Reading a designed minibinder against enterobactin synthase component D, one mutant at a time

The target is enterobactin synthase component D from Paracoccaceae, possibly a single domain of it: MVQDLKRLLDVARADLPSWLSVAVSDPRDPQSPLFPVEEAAIARAIVARRKEFSAGRVAARSALSAFDLVDIAVPMAEDRTPVWPAGIIGSITHTDTACVAVVARNRDARSVGIDLEPLTPLPPETVTQVCSLSELQCLPDAPLIAARRIFCAKEAAYKAQYALSNTLFDFKMLTYGHNSRGAPHLRFDKPVPPFIRGDRLALRQWTGFGLILSLVTLPVLHDAL
The binder is a minibinder of 94 residues, and its starting sequence is: DIEKAFKKFKKKLKKLKKKFKKKTGLSEEEVDEIFDFFNDKELLKIFKIFVKSEEEEKKENEEDEEEEEELEEGEDFFLRFFFFLLLFKKVLSF

Modelled complex:
């Protein structure tokens, strides 16, 4: 699975922003120890959660090292978000067999969100909680695979926008679609300050090797230059 | 009221976990881990979002019905909430 993720990232490489650092890890591998300040997040966690968290922090440290930020603790905040070093934004995602961390300098993006999913059917019972029939029809895949892809996209978008809105909302607040040039995005159905109704979050998504990888980046706001 | 429905959910949780396991195919450990992941404040917050989402979906599908604010508290309602939690665990695993 982590090898499949590496293959998918090789395909994605040309489309990834040059300013984004990406690293992977395998939750099944032995992990280097967590920093004491990180241990609080998993003090009562089951073994599976401890492995995912540890692998996520290993991937995060590897991604940070590309910016010469070495041996950096990434604690979990009270709202469960990673606490990045000053000037850094990032996102972590995992399955039981692979983790991805992405980081960037805040001068290059306001936020990033990433999600990794197996390229498998979404459980049918959850589809109506995630998306509409019209969203499913935007994709050529079989409906339950399309639903998994939309879920992955909405997860990445949610993580990216949360750093700005600090708001928890349901999946149907965001609508998957394509612009007139065919580029995918997630659109706000209602205001979620600082976002307004109709605001669009640009999506990059790659599928292959049994995986779905979604990346949402929020550009820096330049002054009215 | 939403908090009363949540208290009813909490009281029935041990029994409901058997239904969740049966309907989802998850192991007992996997079901328990979902509820160990969330604290009570988080769970209530997500429950409120779920209830509002369910109410909006009902209004869209049943234009003429005026069955207001009587919350569903049956096992099927709580099962749908459990599926909603599965999705939210992924979201909150930043």
């Amino acid at each position: 699975m982590v090898q499949d993720l590496k293959r998918l990232l090789d395909v994605a490489r040309a489309d990834l922003p040059s300013w984004l650092s990406v690293a992977v890890s395998d939750p099944r591998d032995p992990q280097s120890p967590l920093f004491p300040v990180e241990e609080a997040a998993i003090a009562r966690a089951i073994v599976a959660r401890r492995k995912e968290f540890s692998a996520g922090r290993v991937a995060a440290r590897s991604a940070l090292s590309a910016f010469d930020l070495v041996d950096i603790a990434v604690p979990m905040a009270e709202d469960r978000t990673p606490v990045w070093p000053a000037g850094i934004i990032g996102s972590i995602t995992h399955t039981d067999t692979a983790c991805v961390a992405v980081v960037a300098r805040n001068r290059d993006a306001r936020s990033v969100g990433i999600d990794l999913e197996p390229l498998t059917p979404l459980p049918p019972e959850t589809v109506t909680q995630v998306c509409s029939l019209s969203e499913l029809q935007c994709l050529p895949d079989a409906p339950l695979i399309a639903a998994r892809r939309i879920f992955c996209a909405k997860e990445a978008a949610y993580k990216a926008q949360y750093a700005l809105s600090n708001t928890l909302f349901d999946f149907k607040m965001l609508t998957y679609g394509h612009n007139s040039r065919g580029a995918p995005h997630l659109r706000f159905d209602k205001p979620v300050p600082p976002f307004i109704r109709g605001d669009r979050l640009a999506l990059r998504q790659w599928t292959g090797f049994g995986l779905i990888l979604s990346l949402v980046t929020l550009p820096v706001l330049h002054d009215a230059l | 009221d939403i908090e009363k429905a949540f208290k009813k959910f909490k009281k029935k949780l041990k029994k409901l976990k058997k239904k969740f396991k049966k309907k989802t195919g998850l192991s007992e450990e996997e079901v328990d881990e979902i509820f160990d992941f969330f604290n009570d404040k988080e769970l209530l917050k997500i429950f409120k979002i779920f209830v509002k989402s369910e109410e909006e979906e009902k209004k869209e599908n049943e234009e003429d019905e005026e069955e207001e604010e009587e919350l569903e508290e049956g096992e099927d309602f709580f099962l749908r909430f459990f599926f909603f939690l599965l999705l939210f665990k992924k979201v909150l695993s930043f």
The structures are computed, and so is every effect reported here, each resting on how a structure prediction model rates the interface; nothing has been measured.

The first mutant carries the substitution Phe83 to Asp, and its predicted verdict is neutral. Position 83 lies on the binder's helix 5, where Phe rests against the target's Glu125 and Thr126. Asp gives up that aromatic surface and brings a negative charge close to Glu125, which is also negative. Both changes would be expected to cost something, so the contacts do not explain the level result. The starting design remains the incumbent.

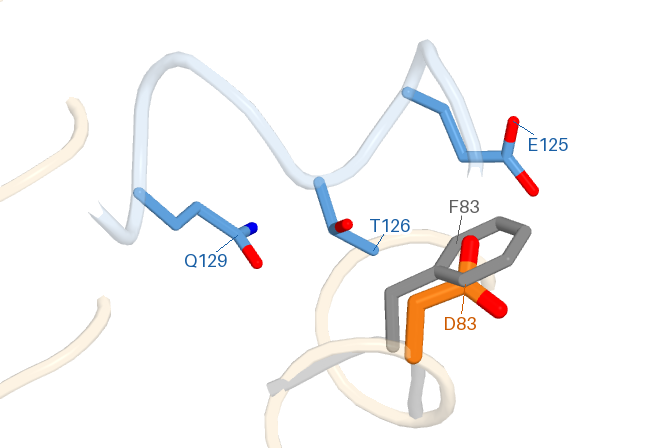
Phe83 to Asp on the binder, with the old side chain in gray, the new one in orange and the target's Glu125, Thr126 and Gln129 in blue. In every panel, a dashed line is a polar contact in that particular model; some don't hold up in repeat predictions, and the text doesn't count them.

Carrying Phe37 to Trp and Ile49 to Met, the binder is predicted to attach to the target with equal firmness. Phe37, on helix 2, touches the target's Arg49 and Arg80 and makes a backbone hydrogen bond to Arg80; Trp does all of this too. Ile49, on helix 3, sits against the target's Leu168, Phe169 and Asp170, and so does Met. Both replacements are large and nonpolar like the originals, which probably explains the even result. The incumbent stays.

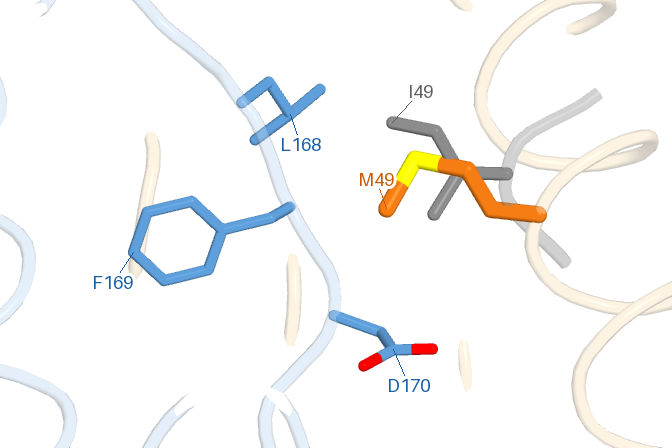
Ile49 to Met, drawn with the target's Leu168, Phe169 and Asp170.

Predicted binding of the binder, given Phe37 to Val and Phe84 to Leu, drops. Val37 keeps the backbone hydrogen bond to the target's Arg80 but no longer reaches Arg49. On helix 5, Leu84 still lies against the target's Gln129, as Phe84 does. Two aromatic rings have given way to smaller side chains, and the lost surface may account for the drop, though the pair cannot be divided into separate shares. The incumbent is unchanged.

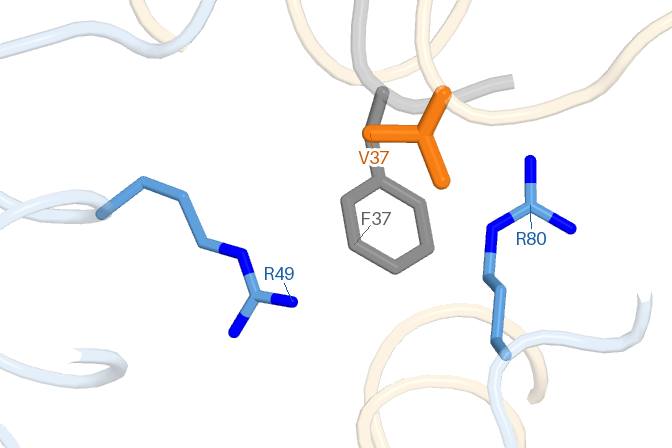
Phe37 to Val, drawn with the target's Arg49 and Arg80.

With Phe88 to Ala on the binder, predicted binding is down against the incumbent. Phe88, on helix 5, lies against the target's Leu168 and Phe171, two nonpolar residues. Ala has no lasting contact with the target at all. As the only substitution in this mutant, it ties the loss to position 88, and the likely reason is size: Ala is too small to replace the ring's nonpolar surface. It is not carried forward.

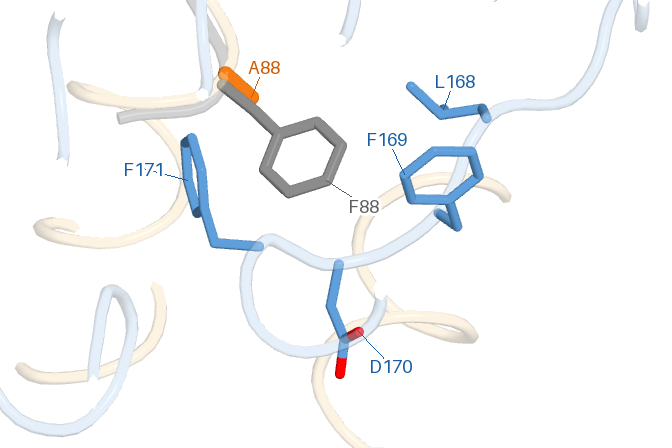
Phe88 to Ala, drawn with the target's Leu168, Phe169, Asp170 and Phe171.

Ile49 to Thr is scored next, alone, and the predicted verdict is a loss. Thr49 still touches the target's Phe169 and Asp170 but gives up Leu168. Elsewhere, the binder's Phe84 gains a backbone hydrogen bond to the target's Gln129, while its Phe94 lets go of Tyr162. Thr is smaller and more polar than Ile, which probably suits this largely nonpolar patch less well. The incumbent keeps Ile49.

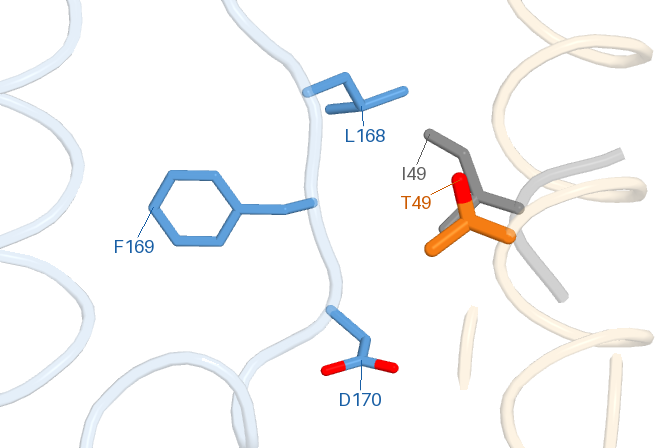
Ile49 to Thr, drawn with the target's Leu168, Phe169 and Asp170.

Carrying Phe94 to Lys, the binder is predicted to hold the target about as firmly as before. Phe94, in the loop at the binder's C-terminal end, leans on the target's Arg80, Thr81, Tyr158, Lys159 and Tyr162. Lys94 makes only slight contact with a scattered set of residues, among them Arg80, Pro82 and Lys159. Losing so much aromatic contact without a predicted cost suggests that the ring contributes little here. The incumbent stays as it is.

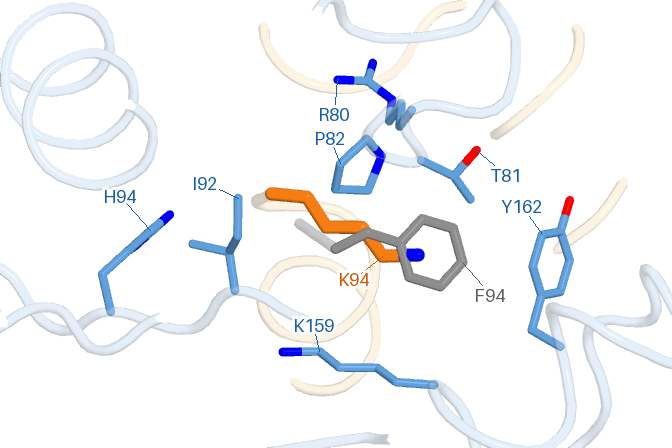
Phe94 to Lys, drawn with the target's Arg80, Thr81, Pro82, Ile92, His94, Lys159 and Tyr162.

Given Ile49 to Ser together with Phe88 to Met, predicted binding falls by a large margin. Ser49 touches only Leu168 of the three target residues that Ile49 meets. Met88 keeps Phe171 and adds Tyr158, but loses Leu168. Contacts made by the binder's Phe84, Leu87 and Phe94 also thin out. Ser is small and polar, a poor likely substitute for Ile on this patch, but how much Met88 adds to the loss is unknown. Neither substitution is kept.

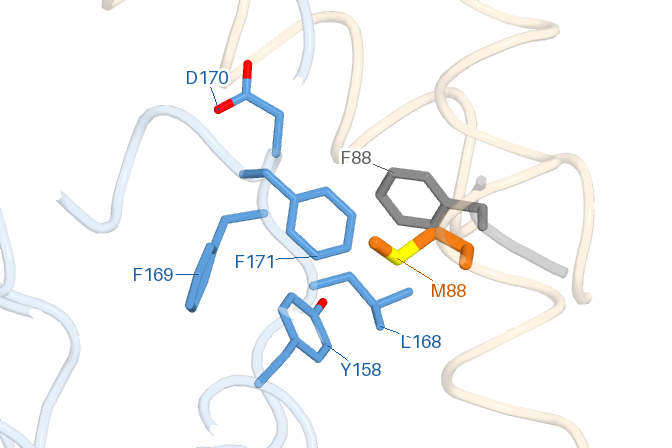
Phe88 to Met, drawn with the target's Tyr158, Leu168, Phe169, Asp170 and Phe171.

With Ile49 to Thr and Leu92 to Ile on the binder, predicted binding is down against the incumbent. Thr49 now touches only the target's Asp170. On helix 5, Leu92 has just slight contact with the target's Arg80 and Leu168, whereas Ile92 settles against Arg80. Thr49 alone already gives a predicted loss, so it probably contributes here; the effect of Ile92 cannot be read separately. The incumbent is retained.

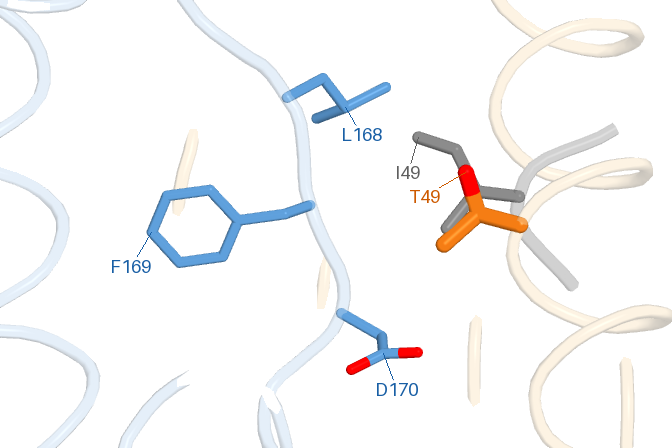
Ile49 to Thr, in the mutant that also carries Leu92 to Ile, drawn with the target's Leu168, Phe169 and Asp170.

Phe94 to Asn is scored, and the predicted verdict is a gain. Asn94 drops the contacts Phe94 makes with Tyr158, Lys159 and Tyr162. In their place it has a backbone hydrogen bond to the target's Arg49, a side-chain hydrogen bond to the backbone of Arg80, and contact with Pro82. Leu92 now lies against Arg80 as well. A small polar side chain that can hydrogen-bond seems to fit this spot better than a ring. This mutant becomes the incumbent, and Asn94 is carried forward.

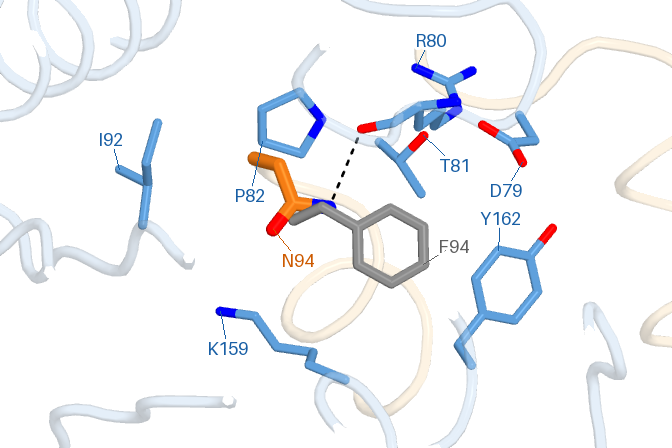
Phe94 to Asn, drawn with the target's Asp79, Arg80, Thr81, Pro82, Ile92, Lys159 and Tyr162.

Carrying Phe50 to Tyr and Leu92 to Asp, the binder is predicted to attach far less firmly. Position 50, on helix 3, has only slight contact with the target's Gln129 before and after. Asp92 still touches the target's Arg80, and its opposite charge might have been expected to help. However, Asn94 loses its hydrogen bonds to Arg49 and Arg80, which may explain much of the fall. The two substitutions are not separated, and the incumbent stands.

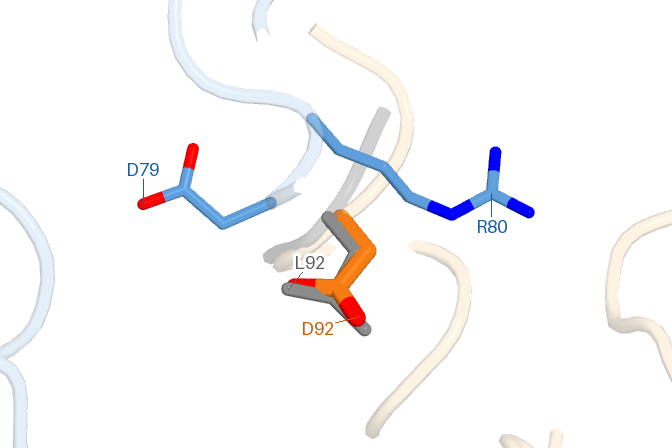
Leu92 to Asp, drawn with the target's Asp79 and Arg80.

Predicted binding of the binder, given Phe83 to Tyr and Val91 to Thr, rises. Tyr83 keeps the contacts of Phe83 with the target's Glu125 and Thr126. On helix 5, Val91 makes a backbone hydrogen bond to the target's Glu155 and touches Glu155, Tyr158 and Lys159. Thr91 keeps that bond and adds one from its side chain to Glu155, while giving up Lys159. The added hydrogen bond is a plausible source of the gain, but Tyr83 may share in it. This mutant is the new incumbent, with both substitutions carried forward beside Asn94.

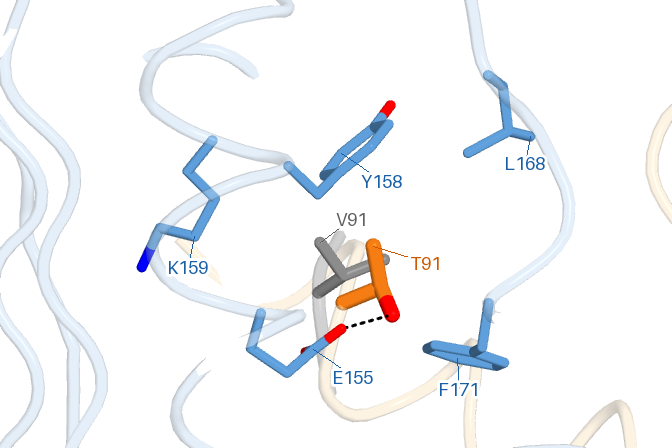
Val91 to Thr, drawn with the target's Glu155, Tyr158, Lys159, Leu168 and Phe171.

With Glu33 to Gln on the binder, predicted binding is flat against the incumbent. Position 33 is on helix 2, where Glu and Gln alike lie against the target's Ile46. Gln is close to Glu in size but uncharged, and since Ile46 is nonpolar, the charge probably matters little. Glu33 stays in the incumbent.

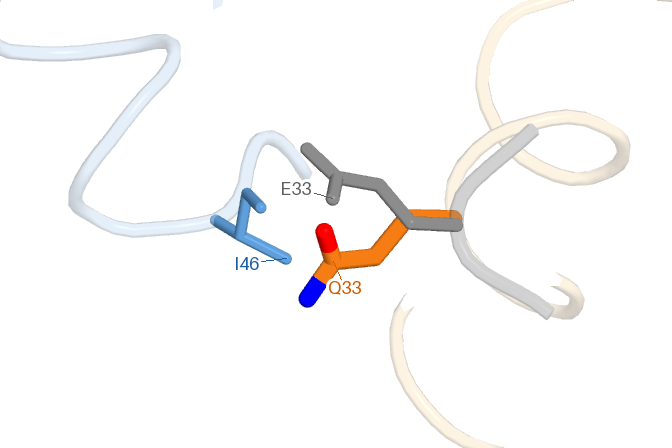
Glu33 to Gln, drawn with the target's Ile46.

Lys90 to Thr and Leu92 to Gln are scored together, and the predicted verdict is a loss. Lys90, on helix 5, forms salt bridges with the target's Asp115 and Glu117, hydrogen-bonds to the backbone of Leu116 and touches Phe151. Thr90 keeps only Phe151. Gln92 still rests on Arg80, as Leu92 does. The missing positive charge beside two acidic residues is the likelier cause, though Gln92 could contribute. Neither is adopted.

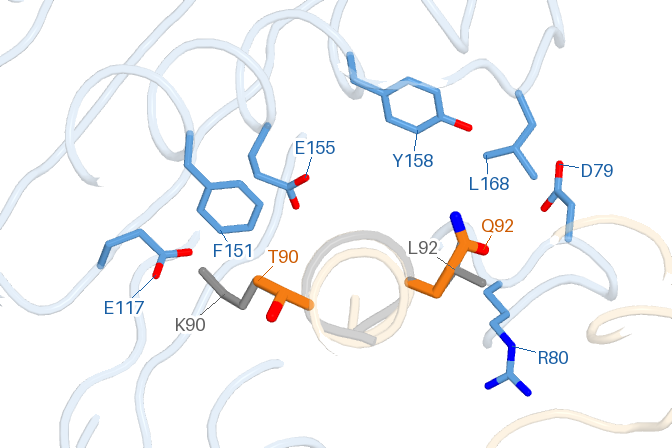
Lys90 to Thr and Leu92 to Gln, drawn with the target's Asp79, Arg80, Glu117, Phe151, Glu155, Tyr158 and Leu168.

Carrying Phe84 to Leu and Phe88 to Leu, the binder is predicted to attach less firmly. In the incumbent, Phe84 has a backbone hydrogen bond to the target's Gln129 and touches Gln129 and Asp170; Leu84 retains only a slight contact with Gln129. Leu88 keeps Phe171 but loses Leu168, and Ile49 loses Phe169. Less aromatic surface again goes with a weaker prediction, without showing which position matters more. The incumbent holds.

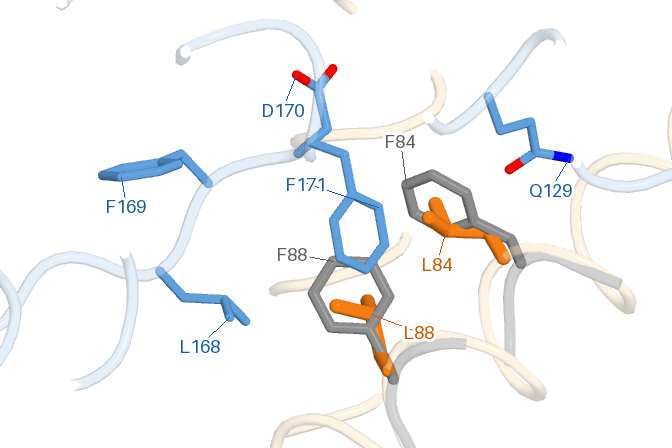
Phe84 to Leu and Phe88 to Leu, drawn with the target's Gln129, Leu168, Phe169, Asp170 and Phe171.

Predicted binding, given Arg80 to His on the binder, stays level. The binder's own Arg80, on helix 5, meets the target through a backbone hydrogen bond to Gln129, and His80 makes the same bond. Because the backbone forms it, the change of side chain plausibly matters little. Arg80 is kept.

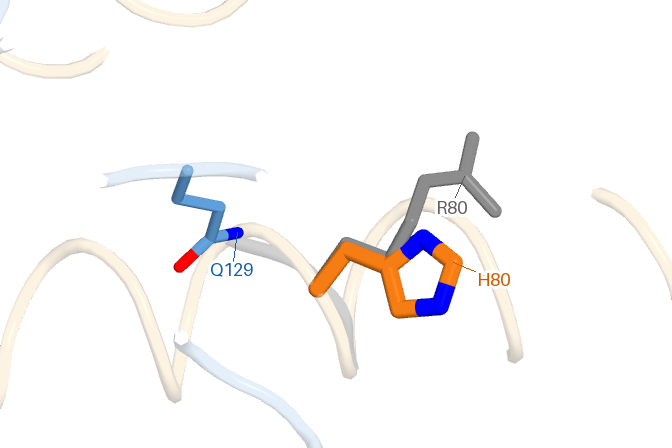
Arg80 to His on the binder, drawn with the target's Gln129.

With Glu57 to Lys and Asn94 to Asp on the binder, predicted binding is flat against the incumbent. On helix 3, Lys57 trades a salt bridge with the target's Lys172 for a hydrogen bond to Thr128. Asp94 loses Asn94's hydrogen bonds to Arg49, Arg57 and Arg80; it gains a hydrogen bond to Thr93 and a salt bridge with Lys159, but sits near the like charges of Asp115 and Glu155. Gains and losses may offset each other. Neither substitution is carried forward.

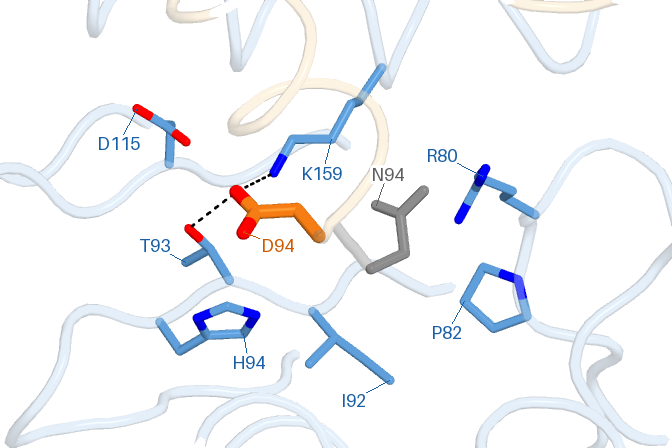
Asn94 to Asp, drawn with the target's Arg80, Pro82, Ile92, Thr93, His94, Asp115 and Lys159.

The best design overall is therefore the mutant with Phe83 to Tyr, Val91 to Thr and Phe94 to Asn, predicted to bind far better than the starting design: DIEKAFKKFKKKLKKLKKKFKKKTGLSEEEVDEIFDFFNDKELLKIFKIFVKSEEEEKKENEEDEEEEEELEEGEDFFLRFFYFLLLFKKTLSN

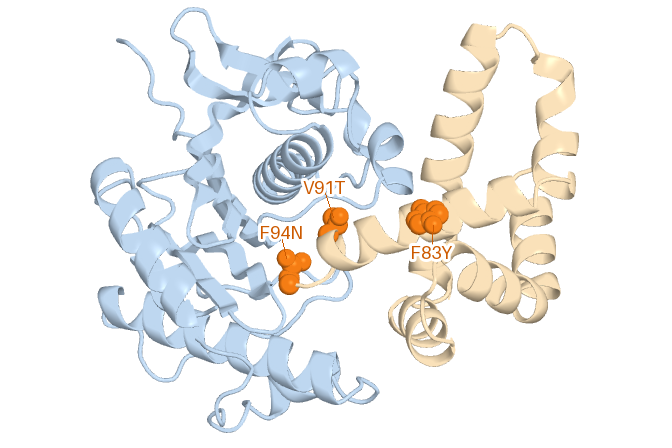
The whole complex, with the target in pale blue, the binder in pale orange and the side chains that differ from the start as orange spheres.

What the predictions favor is a nonpolar core with polar contacts around it. Position 88 calls for Phe: Ala alone is worse, and Met and Leu appear only in weaker pairs. Position 49 wants a sizeable nonpolar side chain, Ile or perhaps Met; Thr is worse alone, and Ser belongs to a much weaker pair. Phe at 84 looks worth keeping, and a large aromatic at 37 seems safer than Val, though only paired substitutions test these two. Lys90 suits the acidic Asp115 and Glu117 of the target, and Leu92 is best left alone, since Asp and Gln there both occur in losing pairs. At the C-terminal end, Asn94 is favored over Phe, and Thr91, tested together with Tyr83, offers Glu155 a hydrogen bond. Positions 33 and 80 tolerate the changes tried, as does 83 in the starting design. The main things to avoid are small or polar side chains against Leu168, Phe169 and Phe171, and the loss of the positive charge at position 90.